# Minibinder design against a Curtobacterium BON domain-containing protein

Target sequence: MDTRAPHHEAPSTVRGRLLQAWSAERSLDASTLDATVRDGRVVLTGDVGCHSDRVTAVGLAEQAAPGLAVENRIVVRGYDCDPDETDAAVTARVTNGITLAVPTAAVAPRVLDHVVTLSGAVGSDADRRSVHAAAARCPGVHFVVDLLVVT

Starting binder, 92 residues: LSRRRREMRRRVRELLSPPEAEIVIEAIEEAGRALGVDPDELELLAASVDDEPGNLGNYRFRHGDMIYDVKVTLDRGDLTLNVVKMPASEAQ

The predicted pose of the binder on its target:
């Protein structure tokens, strides 16, 4: 079988191009990222600091490995992986952040395994967005589930 | 992996780019658990993407007698699921 055709590259060449793309992206801490290329697949591993960084890392990998199936095993750290952090601690942090950002909000955050559920009422869509941002930025938060009502 | 969960994952992967699809799948499954809903019991009734910046889809799920309308938004690393929960008898 002749593998010189432009649609079939050596796995080490694909991996090298991918690692270079990651290291060239200044917004991305790629220090733990790696790729395993075999059998027409690319498996991505490592960790990043936020969901946006994971989107960036996978997008760069897909650009570097066109025509290969990409399996994303990248983990979002910093908000996910503190073994000493309790849901109660994250809840307190989120509550404080919301109070500072929107002091008039009647919001009851609840945290389970790094997911914040927001219930209650806010006075405007702008206040709702501020509450989202305050919660989403807190260390220990993966993402926000918004059950708020705008009154 | 249940048939409903496999179907949901398939539908999301058809709708979004691979990195976006995996974010949404993870978020839906974790949000289900956080709301006390078994992700294996969520039936995806509808899925679409609008042109709102950062939209990663609008999803309607059924669980028992309840409907959950979920909008997923990613804004500069901040992931939010806006959920509207209603009885199925009130949904159209």
């Amino acid at each position: 079988m002749d593998t010189r055709a432009p649609h079939h590259e050596a796995p080490s060449t694909v991996r090298g191009r991918l690692l270079q793309a990651w290291s060239a992206e200044r917004s991305l801490d790629a220090s733990t990222l790696d790729a395993t290329v075999r059998d027409g697949r690319v498996v991505l591993t490592g960790d990043v600091g936020c969901h946006s960084d994971r989107v960036t890392a996978v997008g760069l990998a897909e650009q570097a490995a066109p025509g290969l199936a990409v399996e994303n095993r990248i983990v979002v750290r910093g908000y996910d992986c503190d073994p000493d952090e309790t849901d109660a601690a994250v809840t307190a942090r989120v509550t404080n952040g919301i109070t500072l950002a929107v002091p008039t909000a009647a919001v009851a955050p609840r945290v389970l395994d790094h997911v914040v559920t927001l219930s209650g009422a806010v006075g405007s869509d702008a206040d709702r967005r501020s509450v989202h941002a305050a919660a989403a930025r807190c260390p220990g938060v993966h993402f926000v589930v918004d059950l708020l009502v705008v009154t | 992996l249940s048939r409903r969960r496999r179907e949901m994952r398939r539908r999301v992967r058809e709708l979004l780019s691979p990195p976006e699809a995996e974010i949404v799948i993870e978020a839906i499954e974790e949000a289900g658990r956080a709301l006390g809903v078994d992700p294996d019991e969520l039936e995806l009734l509808a899925a679409s993407v609008d042109d709102e910046p950062g939209n990663l889809g609008n999803y309607r799920f059924r669980h028992g007698d309840m409907i959950y309308d979920v909008k997923v938004t990613l804004d500069r690393g901040d992931l939010t699921l806006n959920v509207v929960k209603m009885p199925a008898s009130e949904a159209q």

The site centres on a target strand running from F143 to D146, with V115 on a neighbouring strand and H132 on a nearby helix. The binder's strand 4 pairs with the backbone of target V144 and D146, while its helix 2 lies across F143, V115 and V145 and reaches towards R54, V55 and E62.

Nothing here is measured in a lab: structures and outcomes alike are predictions. Each design is made from, and compared with, the best one so far, called the template. Mutations always refer to the binder.

## Strand 4 and the facing side of helix 2

The L79H and T80H changes together are predicted to hurt binding. In the template, binder L79 rests against target H51 and F143 and hydrogen-bonds to the V144 backbone, while T80 touches target H132. The variant cannot be placed reliably on the target. Trading a hydrophobic leucine for a polar ring, and adding bulk beside it, may disturb the strand pairing.

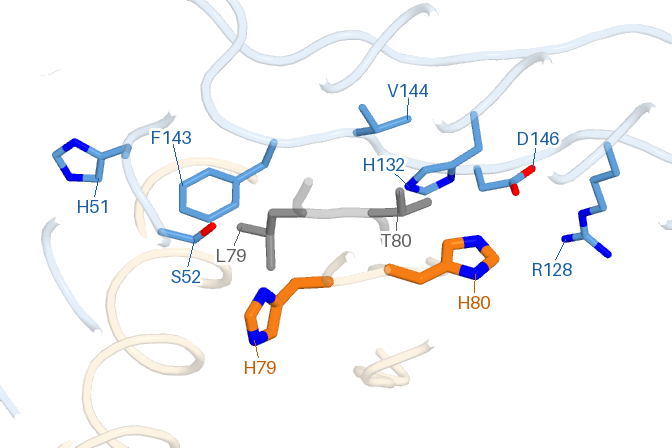
L79H and T80H near target H51, H132, F143 and V144, with old side chains gray, new ones orange and target residues blue. Throughout, dashed lines are the polar contacts of just the one model drawn; a bond that most other predictions lack is treated as absent in the text.

I'd call A31T with A34D a heavy loser for predicted binding. Binder A31 only grazes target F143 and V145, and A34 sits against target V115. No dependable complex emerges. A carboxylate facing valine would shed water without gaining a partner, a plausible cost, though the larger threonine could also contribute.

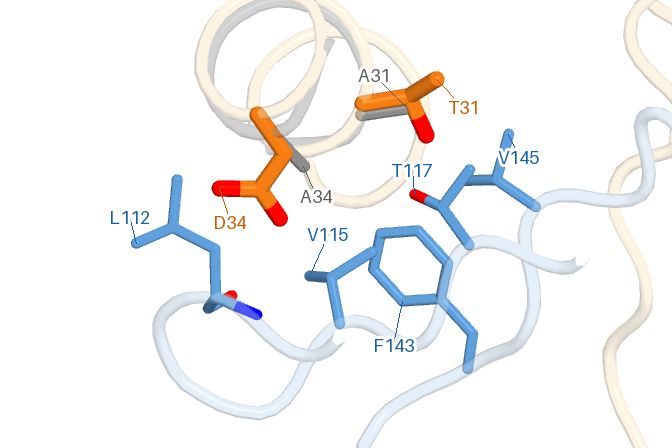
A34D and A31T laid onto the template's pose, near target V115, F143 and V145.

Under the L35F, D78N variant, interaction with the target is expected to be strongly disfavoured. Binder L35 originally meets target V145, and D78 lies against target A136. The new binding mode is uncertain. Phenylalanine may be too bulky here, or the aspartate's charge may matter near target R137.

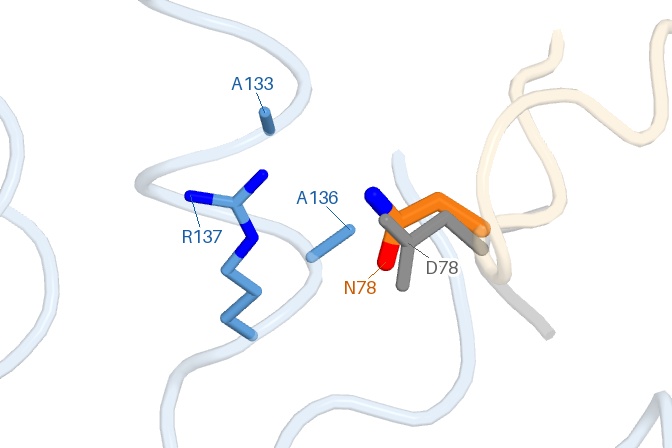
D78N laid onto the template's pose, beside target A133, A136 and R137.

The A27K and L74M changes are predicted to hurt binding badly. Binder A27 sets its methyl group against target F143, while L74, on strand 3, only brushes target H51 and V55. The model finds no convincing arrangement for this design. Fitting a long, charged lysine into an alanine's space seems the likelier problem, but it is not tested alone.

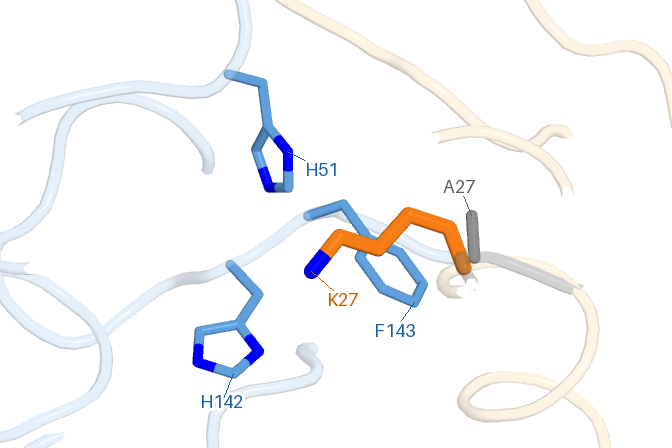
A27K laid onto the template's pose, near target H51, H142 and F143.

I'd call E26D with L81K a clear loser, with a large drop in predicted binding. Binder E26 forms a salt bridge with target R54, and L81 leans on target F143 while its backbone pairs with V144 and D146. Again the complex is unresolved. Lysine would put a charge in the hydrophobic middle of the interface, and the shorter aspartate may not reach R54.

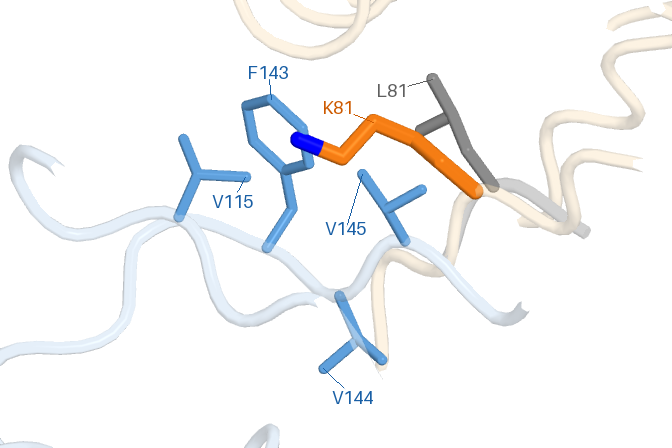
L81K laid onto the template's pose, among target V115, F143, V144 and V145.

Under the A34Y, G77Y variant, modelled interaction is strongly disfavoured. Binder A34 contacts target V115, and the loop residue G77 just skims target H51 and S52. With no trustworthy placement to inspect, crowding is only an inference, but both mutations put a large ring where there was little or no side chain. The starting binder remains the template.

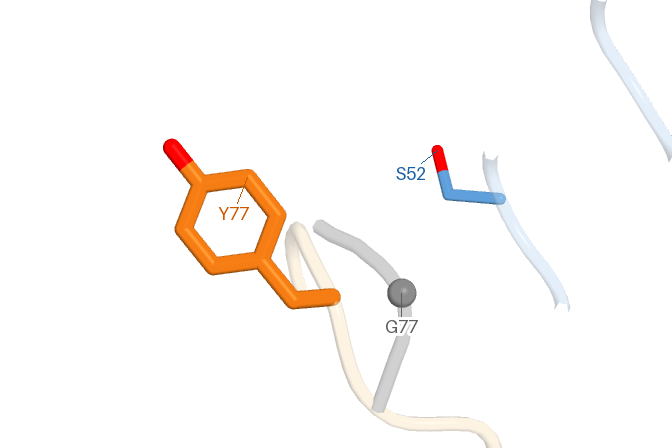
G77Y laid onto the template's pose, beside target S52.

## Along helix 2 and across to target H132

The P19A and N82F changes are predicted to help binding greatly. Binder P19 touches target V58 and E62, whereas A19 makes no consistent contact. On strand 4, N82 gives up a hydrogen bond to target D146, and F82 instead lies against both H132 and D146. Binder T80 also gains a hydrogen bond to H132. The ring probably helps by covering more target surface, although this design cannot separate the two mutations. Both go into the new template.

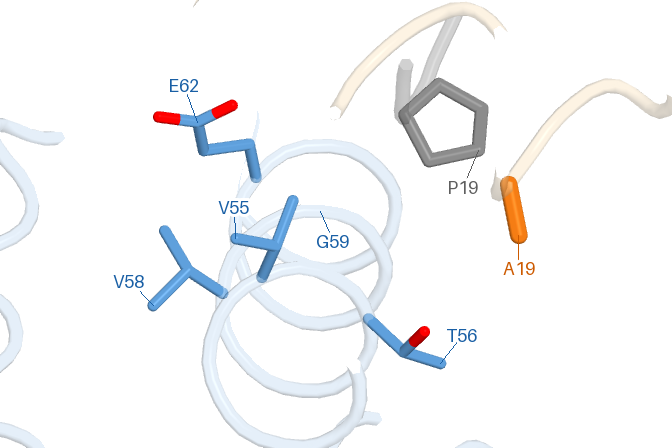
P19A near target V55, V58 and E62.

I'd call I23A a loser for predicted binding. Binder I23 contacts target V55, but with alanine the binder settles differently and A23 meets target R77. Binder E26 picks up contact with target F143, while L81 loses its own, and binder D78 loses a salt bridge to target R137. The isoleucine's bulk appears to help hold the helix in position, with consequences as far away as strand 4.

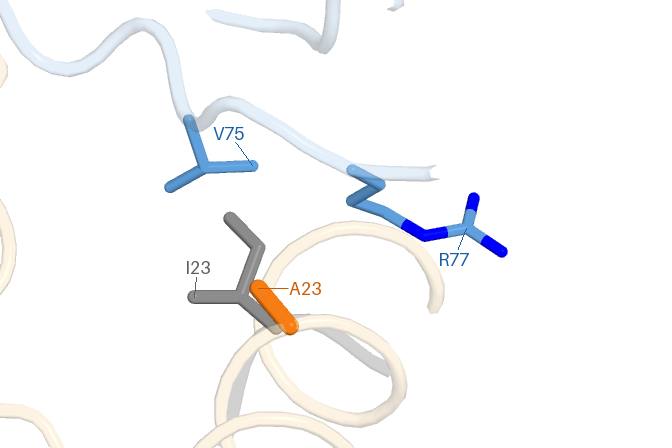
I23A near target V75 and R77, with the old binder laid onto the new pose.

Under the A27Y, A34N variant, interaction is predicted to be strongly disfavoured. The two binder alanines face target F143 and V115, and replacing them leaves no credible docked structure. Every larger residue tried at either position has now appeared in a much weaker prediction. That suggests a close fit between helix and target, though each came with a second mutation.

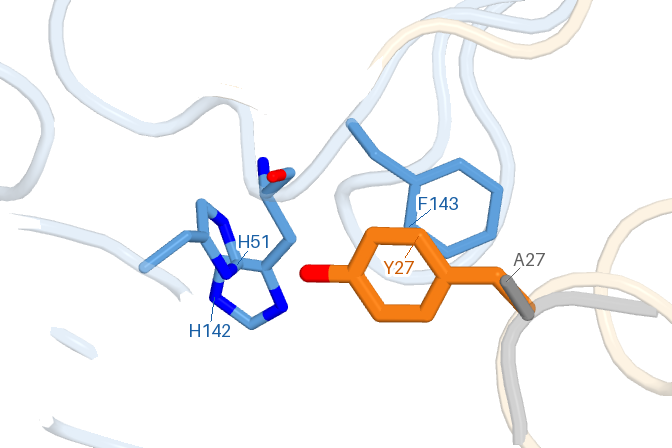
A27Y laid onto the template's pose, near target H51, H142 and F143.

## The surfaces on either side of the paired strands

The E30V and R33M changes are expected to hurt binding severely. Binder V30 touches target F143, as E30 does, and M33 has the same glancing contact with target L112 as R33. These contacts do not explain the drop. Valine's poor fit to helical backbones is one possibility.

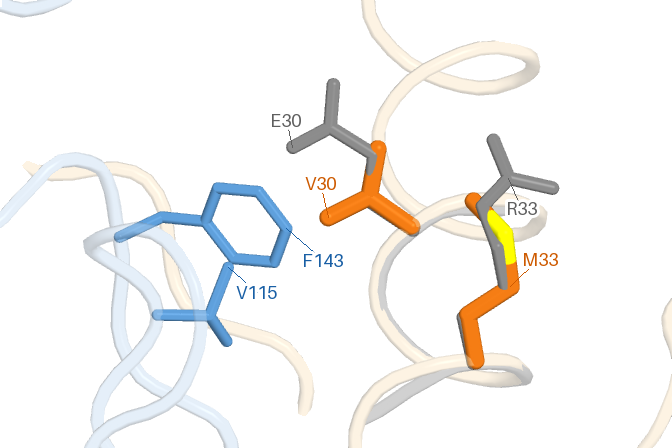
E30V and R33M near target V115 and F143, with the old binder laid onto the new pose.

I'd call F82N with M86Y a major loser for predicted binding. Binder position 86 stays clear of the target with either side chain. The restored N82 only grazes target R128 and D146, where F82 lies against H132 and D146. Losing the ring is therefore the more likely cause.

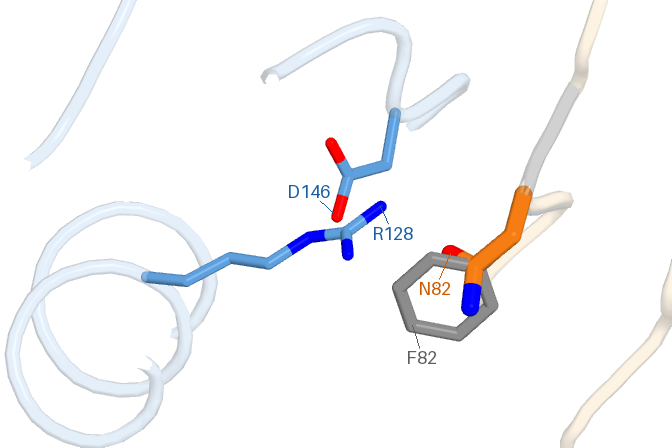
F82N near target R128 and D146, with the old binder laid onto the new pose.

Under the S17T, F82N variant, computed interaction is strongly disfavoured. Neither serine nor threonine at binder position 17 holds a target contact. N82 hydrogen-bonds to target R128 and touches D146, but no longer covers H132, and binder T80 loses its hydrogen bond to that histidine. Both reversions keep A19 and carry a second mutation without lasting target contacts, so they point to F82 as the main source of the earlier gain. The template keeps it.

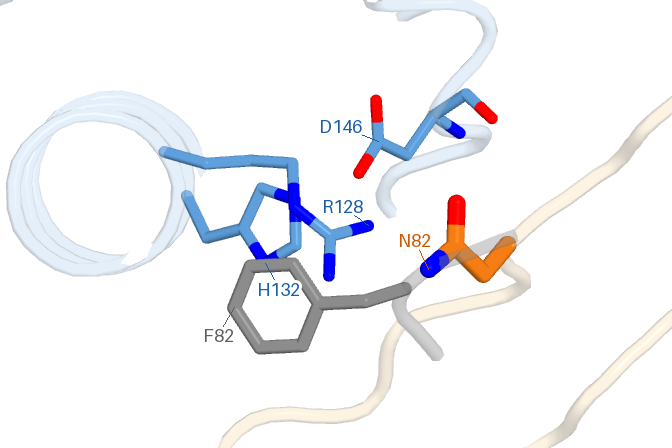
F82N beside target R128, H132 and D146.

## Helix 2 at the target's D113 and H142 loops

The E30R change is predicted to help binding. Binder E30 simply rests on target F143. R30 keeps that contact, extends across V115 and H142, and hydrogen-bonds to H51, H142 and the backbone of D113. Arginine seems well suited to this edge of the site: its long stem covers hydrophobic surface while its guanidinium group reaches several polar partners. This design becomes the template.

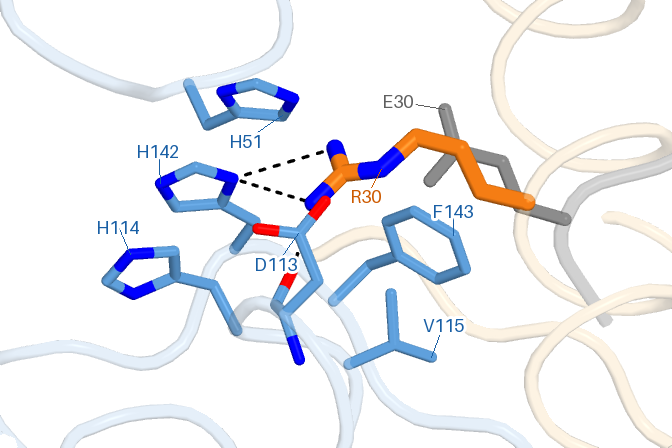
E30R among target H51, D113, V115, H142 and F143.

I'd call R30K a loser for predicted binding. Binder K30 still touches target V115 and F143 and forms a salt bridge with D113, while binder L81 gains contact with target V145. However, the arginine's hydrogen bonds to H51, H142 and the D113 backbone disappear. Since lysine keeps the positive charge, arginine's advantage probably lies in its broad, hydrogen-bonding head.

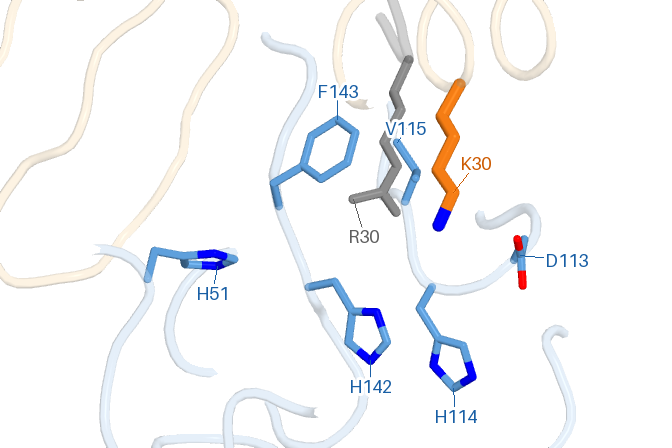
R30K among target H51, D113, V115, H142 and F143.

Under the I23L, R30Y variant, interaction is expected to be strongly disfavoured. Binder L23 meets target H51 instead of S52 and V55. Y30 covers target V115 and F143 but makes none of the arginine's hydrogen bonds. Elsewhere, binder L81 trades target F143 for V145 and T80 loses its hydrogen bond to H132, while binder E26 and F82 gain contact with F143 and H132, respectively. The lost hydrogen bonds fit the lysine result, but the leucine may share the blame. R30 and I23 stay in the template.

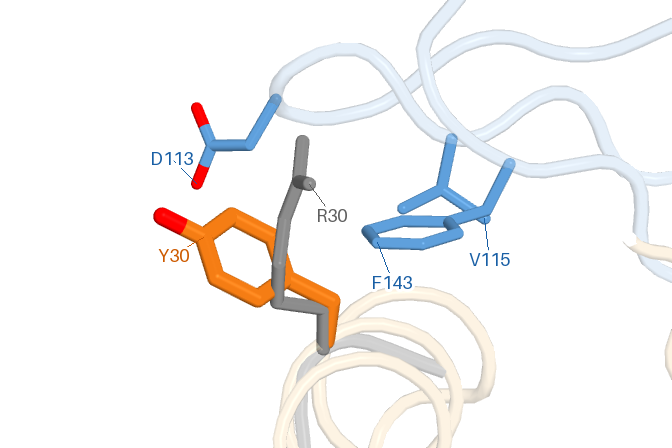
R30Y near target D113, V115 and F143, with the old binder laid onto the new pose.

## The contacts with target H51 and H132

The E26K and T80S changes are predicted to help binding. Binder E26 hydrogen-bonds to target H51 in the template, whereas K26 has no lasting partner. S80 keeps the threonine's hydrogen bond to target H132 but drops its close packing with H132 and V144. The binder repositions: L81 gains contact with target V145 and F82 with H132, while L79 loses its backbone bond to V144. A smaller residue at 80 may let the strand settle better, though neither mutation can be credited alone. Both are kept.

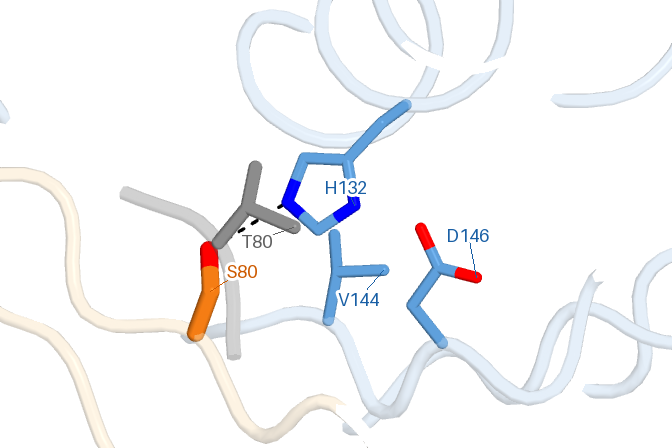
T80S beside target H132, V144 and D146.

## What the target wants

The best design overall carries P19A, E26K, E30R, T80S and N82F. It has a confidently modelled interface and is predicted to bind far better than the starting binder.

Final binder: LSRRRREMRRRVRELLSPAEAEIVIKAIERAGRALGVDPDELELLAASVDDEPGNLGNYRFRHGDMIYDVKVTLDRGDLSLFVVKMPASEAQ

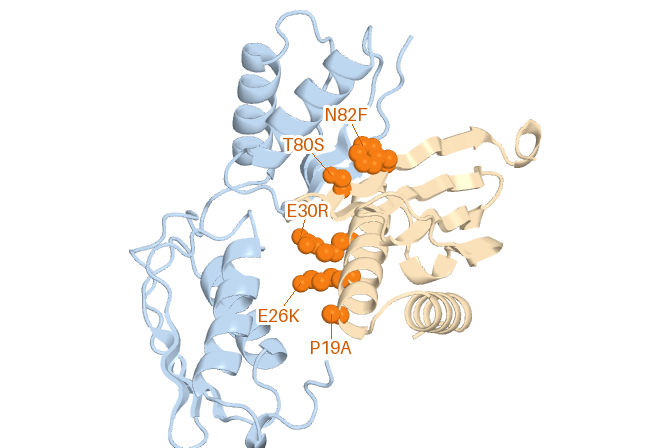
The final complex, with the target pale blue, the binder pale orange and side chains that differ from the start as orange spheres.

The predictions favour a binder strand that pairs with target V144 and D146 through the backbone of L81 and V83. Aliphatic side chains at binder L79, L81, V83 and L35 cover the hydrophobic patch of target F143, V145 and L147. On the strand's other face, they favour phenylalanine at 82 against target H132 and D146, and a small hydroxyl residue at 80 to hydrogen-bond with H132.

On helix 2, they favour alanines at 27 and 34 against target F143 and V115, and isoleucine over alanine at 23. Arginine is preferred at 30, where it reaches target H142 and the D113 backbone, and lysine is an incomplete substitute.

The things to avoid appear to be larger side chains at the two alanines, polar or charged residues facing the hydrophobic patch, and a return to asparagine at 82. These warnings rest on paired mutations, so they are less certain than the predicted preferences at 23 and 30.